# Mutating a minibinder against a bacterial HU protein

The target is a bacterial HU family DNA-binding protein.

Target sequence: MTRSDIIKIVAEGTGLTKKDATAVIDGFLATIAWALQNDHSVTLVGFGTFKVKHRPPRQVKNPRTGKIVSLPARKVPVFVPSRELKAKVRGQSSEDTGES

Starting binder: MSLKEELEELADELEKLVKKLKKKGRKKNRMLITFHSNAAKEGKLAAKSKNVSKKTLKEMIGYAKVLIKMAKRRLAEQ

Co-folded model of the target and the binder:
């Protein structure tokens, strides 16, 4: 399923024009990307949180030369699913909650 | 009007619409409230940022305009 497929589904499901559905999808993704670039989190209630993890700098040994090479600190975008989304993916069907 | 000024005005309108959507029914309008709130928050921050691109500003403006139209339609339908 591509972005193009999603735009089509959204337009059909909402009654929006394809132009307006495109603006919504592109604007939504741009908002998330900009927020993460600026170390902001974006929370979608019932779905999950887009955020940034900061990886510390590392030193690794070049196995050919034995020399130590420093890798810089970096930012990694991550998605943290909500409990509700995790339950949906595992199967919310009527599996008995009485069993752990 | 600059892109930043336009985005800030649209973000202010989004906030007003969020308040109206909540009064009409938080549970019923939950998804619109979520999208409108996030767009308003990040739109205002982008409008004040020195590092936001014109492309990002234009995409946020286009998004905000459609969100405003959707909320106004929802509110008019009662």
């Amino acid at each position: 399923m591509t972005r193009s497929d999603i735009i089509k589904i959204v337009a059909e499901g909402t009654g929006l024009t394809k132009k307006d559905a495109t603006a919504v999808i592109d604007g939504f993704l741009a908002t998330i990307a900009w927020a993460l670039q600026n170390d902001h989190s974006v929370t979608l209630v019932g779905f999950g949180t887009f955020k940034v993890k900061h990886r510390p700098p590392r030193q690794v040994k070049n196995p050919r030369t034995g020399k130590i090479v420093s890798l810089p600190a970096r930012k990694v975008p991550v998605f943290v699913p909500s409990r509700e989304l995790k339950a949906k993916v595992r199967g919310q069907s009527s599996e008995d909650t009485g069993e752990s | 009007m600059s892109l930043k000024e336009e985005l800030e005005e649209l973000a202010d309108e989004l906030e007003k619409l969020v308040k109206k959507l909540k009064k009409k029914g938080r549970k019923k309008n939950r998804m619109l409230i979520t999208f409108h709130s996030n767009a308003a928050k990040e739109g205002k921050l982008a409008a004040k940022s020195k590092n936001v691109s014109k492309k990002t500003l234009k995409e946020m403006i286009g998004y905000a305009k459609v969100l405003i139209k959707m909320a106004k339609r929802r509110l008019a339908e009662q």

All structures and binding outcomes here are predictions from modelled complexes, not measurements.

## Mutant 1

Is the L45K/Y63E mutant worth pursuing for binding?

Prediction: No, it binds far worse than the starting design. Binder L45 originally rests against target H40, and Y63 covers target V24, G27 and F28. The mutant has no reliable placement. A charge facing that nonpolar patch may be costly, but neither mutation is tested alone.

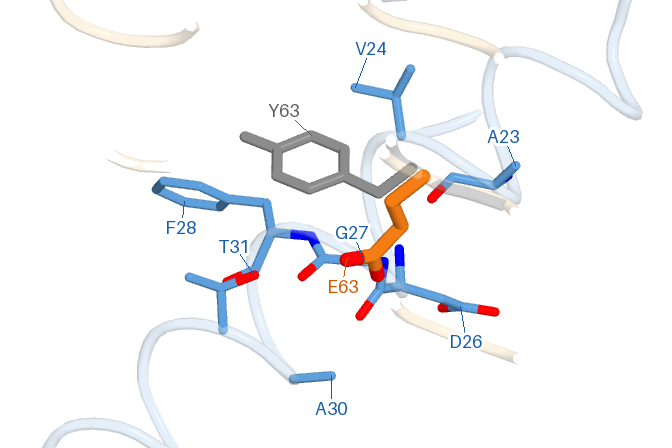
Y63E overlaid on the earlier pose near target V24, G27 and F28, with the old side chain gray, the new orange and target residues blue. Only one of the repeated predictions is pictured each time, with dashes for its possible hydrogen bonds; some don't hold up in repeat predictions, and the text doesn't count them.

## Mutant 2

How should D12E/E42N rank against the starting design?

Prediction: Above it, becoming the current lead. Binder position 12, in helix 1, makes no lasting contact either way. In helix 2, N42 keeps target T31 but gives up the glutamate's contacts with W34, A35 and H40. Binder R30 gains a salt bridge to target E84, and binder N51 a backbone hydrogen bond to target W34, which may compensate.

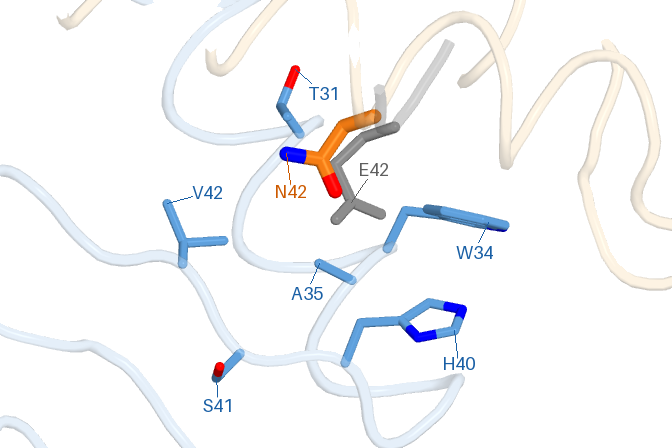
E42N near target T31, W34, A35 and H40.

## Mutant 3

With F35M/A46P/S49G/E59G, does the binder hold the target any differently?

Prediction: Yes, it loses much of its hold, and its position becomes uncertain. The replaced residues touch target F28, W34 and A30. Proline in helix 2 and glycine in helix 3 could also unsettle the fold.

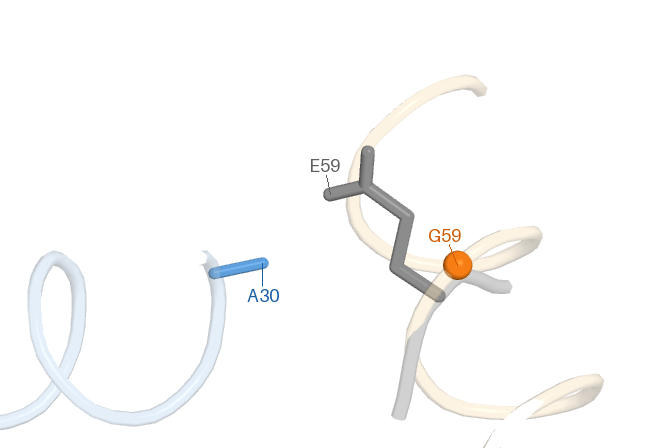
E59G beside target A30.

## Mutant 4

Tighter or looser binding after V52M/T56I/Y63M/R73I?

Prediction: Much looser. Binder M52 and I56 still meet target W34, M63 covers the tyrosine's patch, and position 73 loses only a faint contact. Despite new packing on target V24, binder L45 leaves target H40, and binder N51 and M60 lose their links to W34. These indirect losses may contribute.

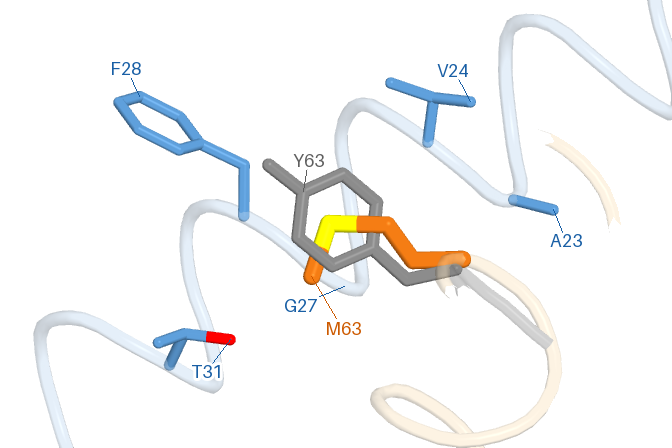
Y63M near target V24, G27 and F28.

## Mutant 5

Does F35I/N42L/L45D/A46L merit pursuing for binding?

Prediction: No, it binds far worse. In the current lead, these helix 2 positions touch target F28, T31, W34 and H40. No dependable pose emerges, so the contacts cannot identify a culprit.

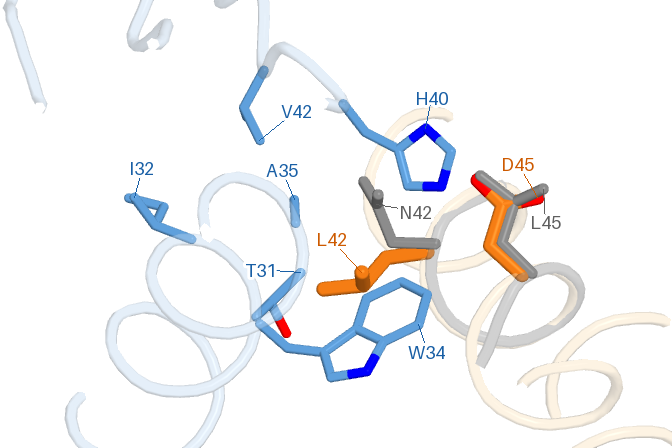
N42L and L45D overlaid on the earlier pose near target T31, W34 and H40.

## Mutant 6

Where does R30M/A46R/Y63F/K69F rank against the current lead?

Prediction: Far below it, with no settled pose. Binder R30 and K69 lose the charges that pair with target E84 and D20, while a long arginine replaces the small alanine beside target W34. Either effect could hurt; Y63F removes only a hydroxyl.

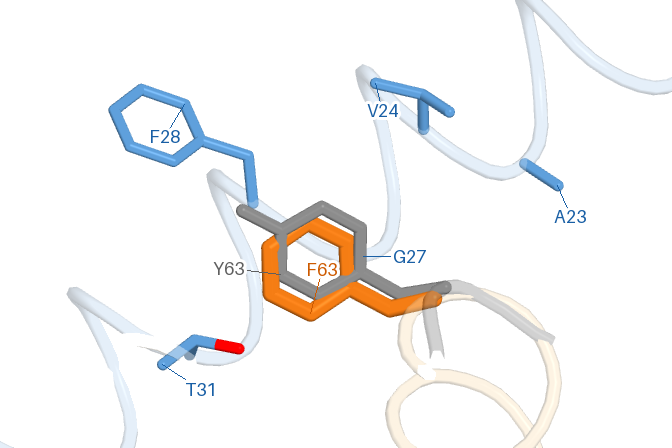
Y63F overlaid on the earlier pose near target V24, G27 and F28.

## Mutant 7

Does M31K/F35M/K69R/R73M change the binder's hold?

Prediction: Yes, it weakens greatly, and the docking is uncertain. Binder M31 and R73 have little or no contact beforehand, F35 meets target F28, and arginine at 69 could in principle still pair with target D20. The contacts leave this drop unexplained.

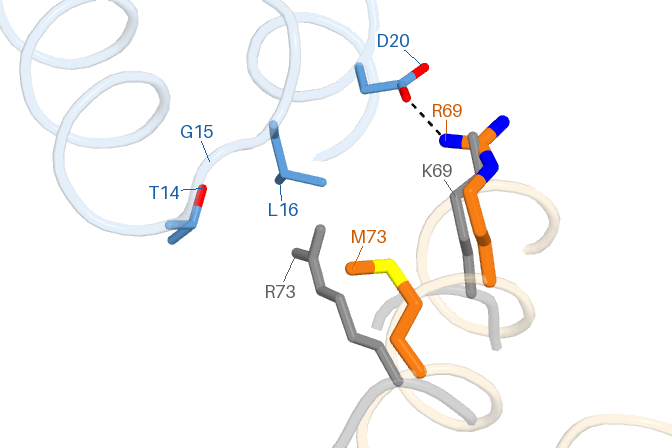
K69R and R73M near target T14, L16 and D20.

## Mutant 8

Is binding tighter or looser after N42F?

Prediction: Tighter, and this becomes the current lead. Where asparagine reaches only target T31, phenylalanine also meets W34, A35, H40 and V42. The ring probably buries more nonpolar surface, outweighing a new approach of like charges between binder E59 and target D26.

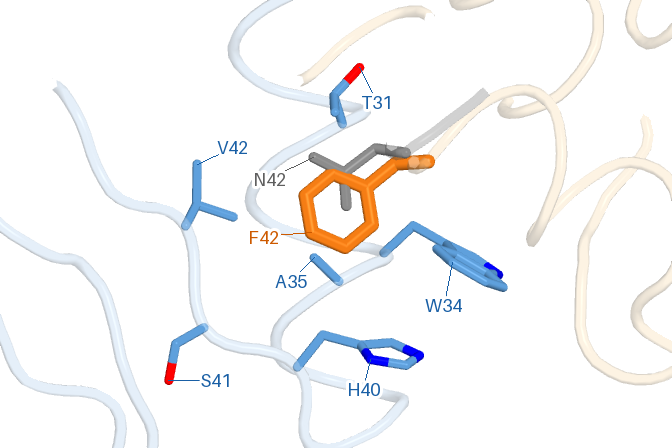
N42F among target T31, W34, A35, H40 and V42.

## Mutant 9

Is T34S/F35M/L45K/Y63G worth pursuing for binding?

Prediction: Yes, it binds better, and all four mutations carry forward. Binder S34 trades packing on target L44 for hydrogen bonds to the backbone of target T43 and V45. Binder K45 touches target H40 as well as W34.

Binder M35 and G63 only graze the patch around target V24 and F28, but binder L67 now reaches V24 and binder N38 meets target V42. Binder N51 loses a hydrogen bond to target N38. Smaller side chains may let the helices settle differently, though no single mutation can take the credit.

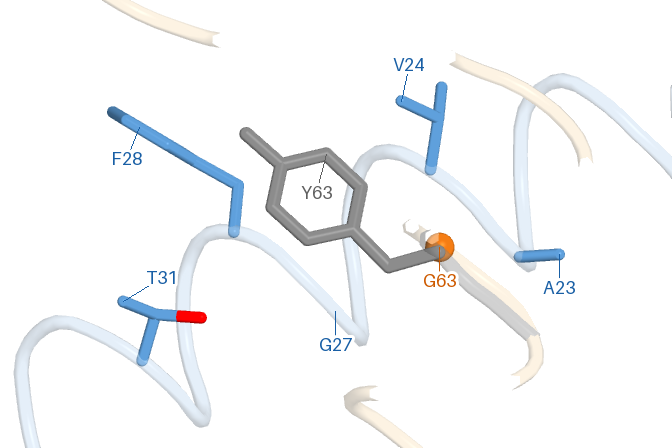
Y63G near target A23, V24 and G27.

## Mutant 10

How does F42L/M60H rank against the current lead?

Prediction: Far below it, without a trustworthy pose. Leucine removes the binder's ring at 42, while polar histidine replaces a helix 3 methionine lying against target T31 and W34. Both plausibly weaken the same nonpolar cluster.

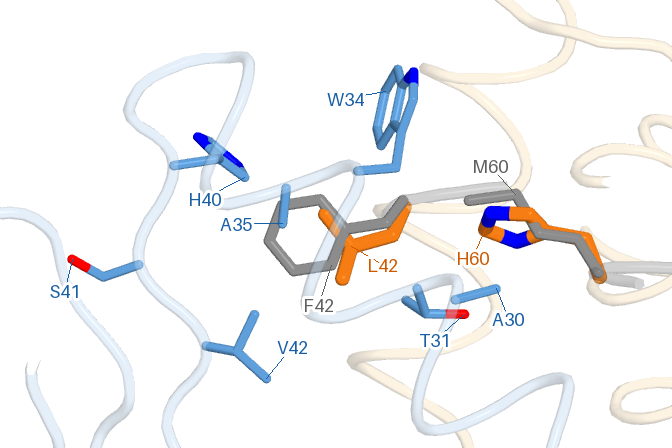
F42L and M60H near target T31, W34 and H40.

## Mutant 11

With R30V/N51D/L67P/K69P, does the binder hold on differently?

Prediction: Yes, it holds less well. The salt bridges to target E84 and D20 disappear, binder P67 scarcely reaches target V24, and binder M60 leaves target W34. Binder D51 keeps the backbone hydrogen bond. New packing on target V45, F47 and F28 apparently cannot compensate, and the prolines may distort helix 3.

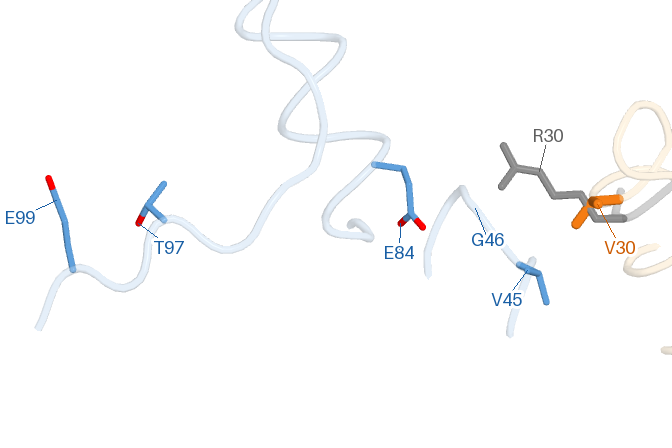
R30V near target V45 and E84.

## Mutant 12

Tighter or looser after S34T/F42Y/K45Y/G63Y?

Prediction: Looser. Binder Y63 regains its old patch, Y45 keeps the lysine's partners, and Y42 exchanges packing on target V42 for a hydrogen bond to target S41's backbone. However, binder T34 lacks serine's backbone bonds, and binder N38 and L67 lose their packing. The added bulk may spoil the fit.

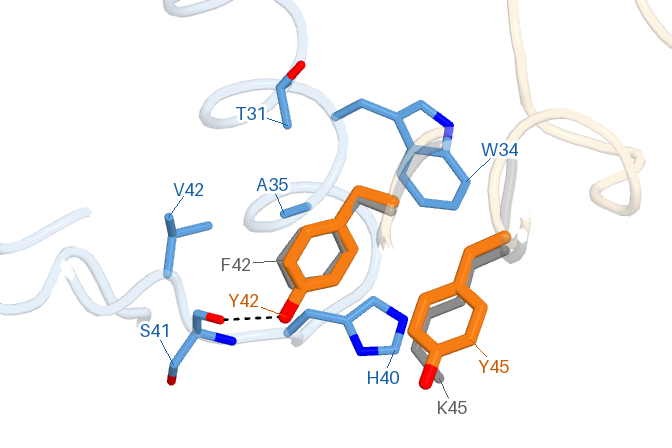
F42Y and K45Y near target W34, H40 and S41.

## Mutant 13

Is F42P/K45L/E59Y/Q78N worth taking further for binding?

Prediction: No, it binds far worse. Binder P42 retains only target T31, L45 loses target H40, and the tail residue 78 stays out of contact. Binder Y59 replaces the like-charge pairing with packing on target D26, but losing the ring and putting proline in helix 2 probably cost more.

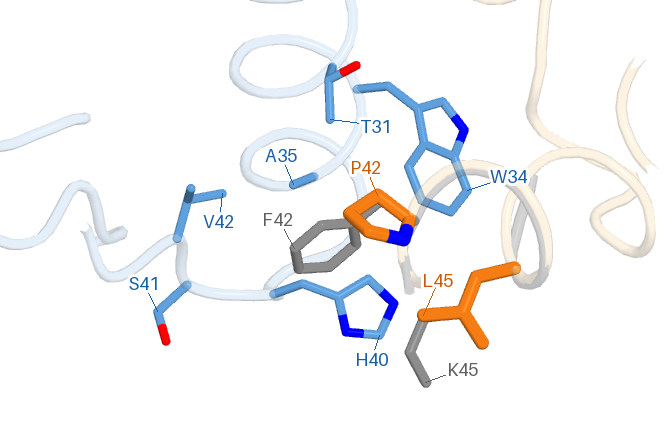
F42P and K45L near target T31, W34 and H40.

## Mutant 14

How should N38D rank against the current lead?

Prediction: Far below it. Binder N38 rests on target V42 and hydrogen-bonds to target T43's backbone; aspartate only brushes T43. Its charged side chain cannot donate a hydrogen bond, a likely cause. The links from binder R30 to target E84 and binder S34 to target V45 also vanish.

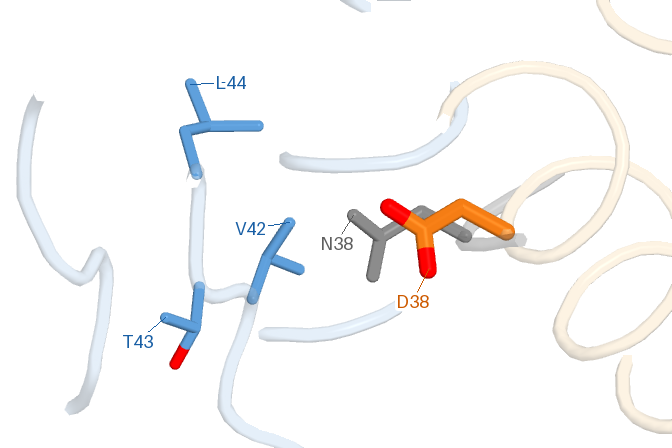
N38D beside target V42, T43 and L44.

## Mutant 15

Does R30Y/F42S/S49G/E59P alter the binder's hold?

Prediction: Yes, it loosens sharply, leaving no clear pose. The mutations remove the charge facing target E84, the ring at 42 and a loop side chain touching target W34, and put proline in helix 3. Their separate costs are unknown.

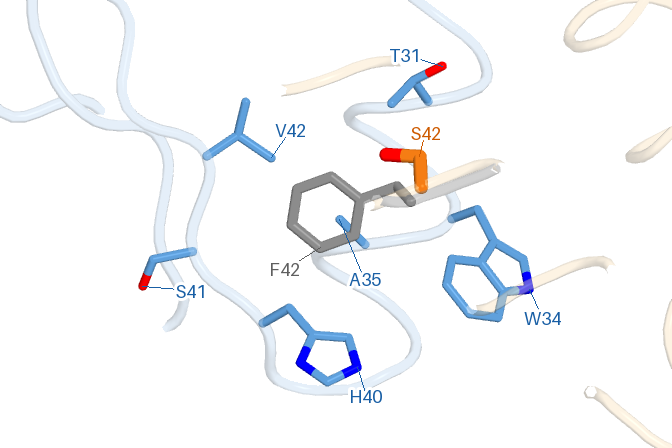
F42S overlaid on the earlier pose near target T31, A35 and H40.

## Mutant 16

Tighter or looser binding after R30P/A46V?

Prediction: Looser. Binder P30 touches target V45 instead of pairing with E84, while V46 stays against target W34. Binder M31 and F42 gain packing, but M60 and L67 lose some. The missing salt bridge may contribute.

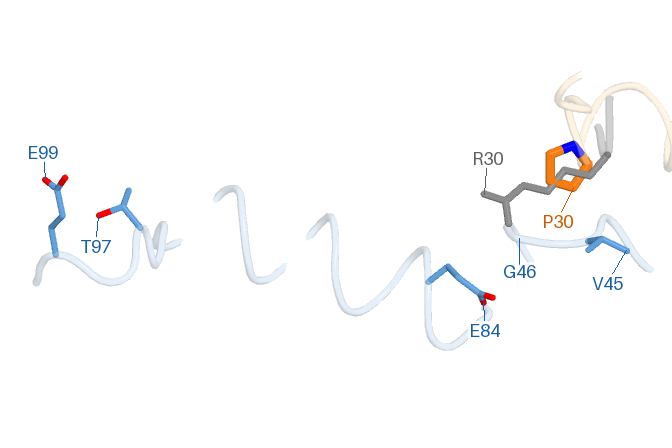
R30P near target V45 and E84.

## Mutant 17

Is M31D worth pursuing for binding?

Prediction: No, it binds far worse. Binder M31 only skims target V45 and F47, and aspartate makes no lasting contact. Yet binder S34 loses its bond to target V45, and binder N38 its packing on target V42. A charge beside this nonpolar surface may displace helix 2.

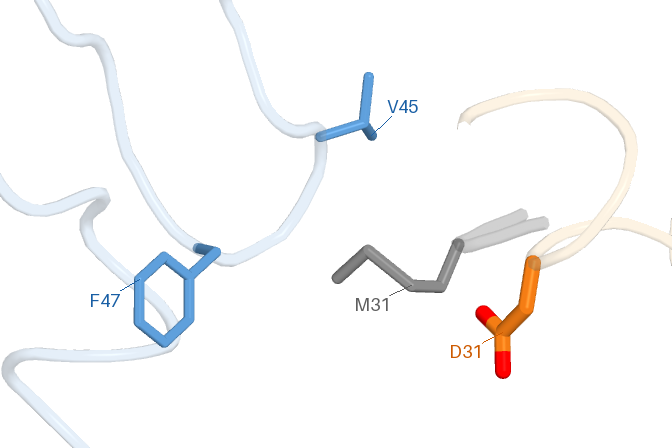
M31D near target V45 and F47.

## Mutant 18

Where does F42N rank against the current lead?

Prediction: Below it. Asparagine keeps target T31 but loses A35, H40 and V42. Binder M31 gains target F47 and E59 moves away from target D26, apparently too little to replace the ring. This mirrors mutant 8.

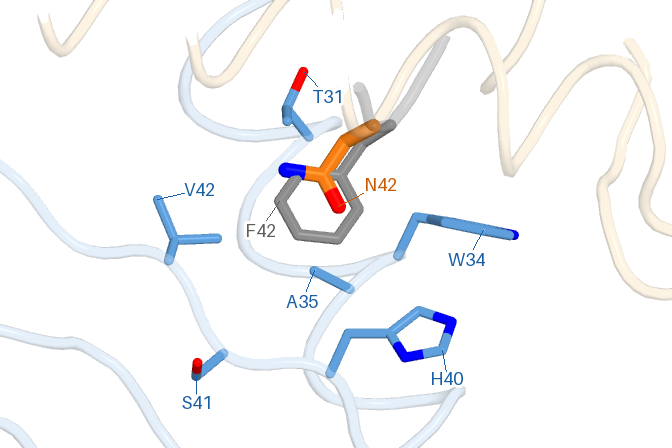
F42N near target T31, A35, H40 and V42.

## What the target wants

The best design is mutant 9, carrying D12E, T34S, F35M, E42F, L45K and Y63G. Its modelled interface is confident, and it is predicted to bind far better than the start.

Final binder: MSLKEELEELAEELEKLVKKLKKKGRKKNRMLISMHSNAAKFGKKAAKSKNVSKKTLKEMIGGAKVLIKMAKRRLAEQ

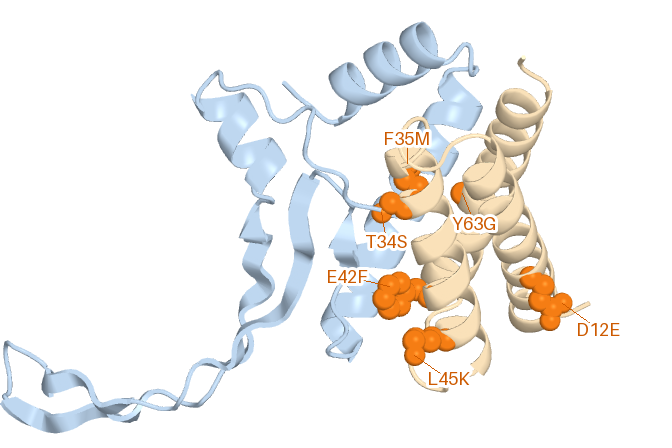
The final complex, target pale blue and binder pale orange, with side chains that differ from the start as orange spheres.

The predictions favor phenylalanine at binder 42, against target T31, A35, H40 and V42, and a neutral amide at binder 38, bonding to the target's strand backbone. Methionine is preferred to aspartate at binder 31. Each of these preferences rests on a single mutation.

Evidence from combined mutations is less certain. It favors a small hydrogen-bonding residue at binder 34 and positive charges at 30 and 69, facing target E84 and D20. Binder K45, A46, S49, N51, V52, T56 and M60 surround target W34, while nonpolar V66, L67 and M70 cover the patch at target L16 and V24.

The predictions argue against aspartate at binder 31 or 38 and against shrinking the ring at 42. Every mutant with proline in a helix also fares worse, though always alongside other mutations.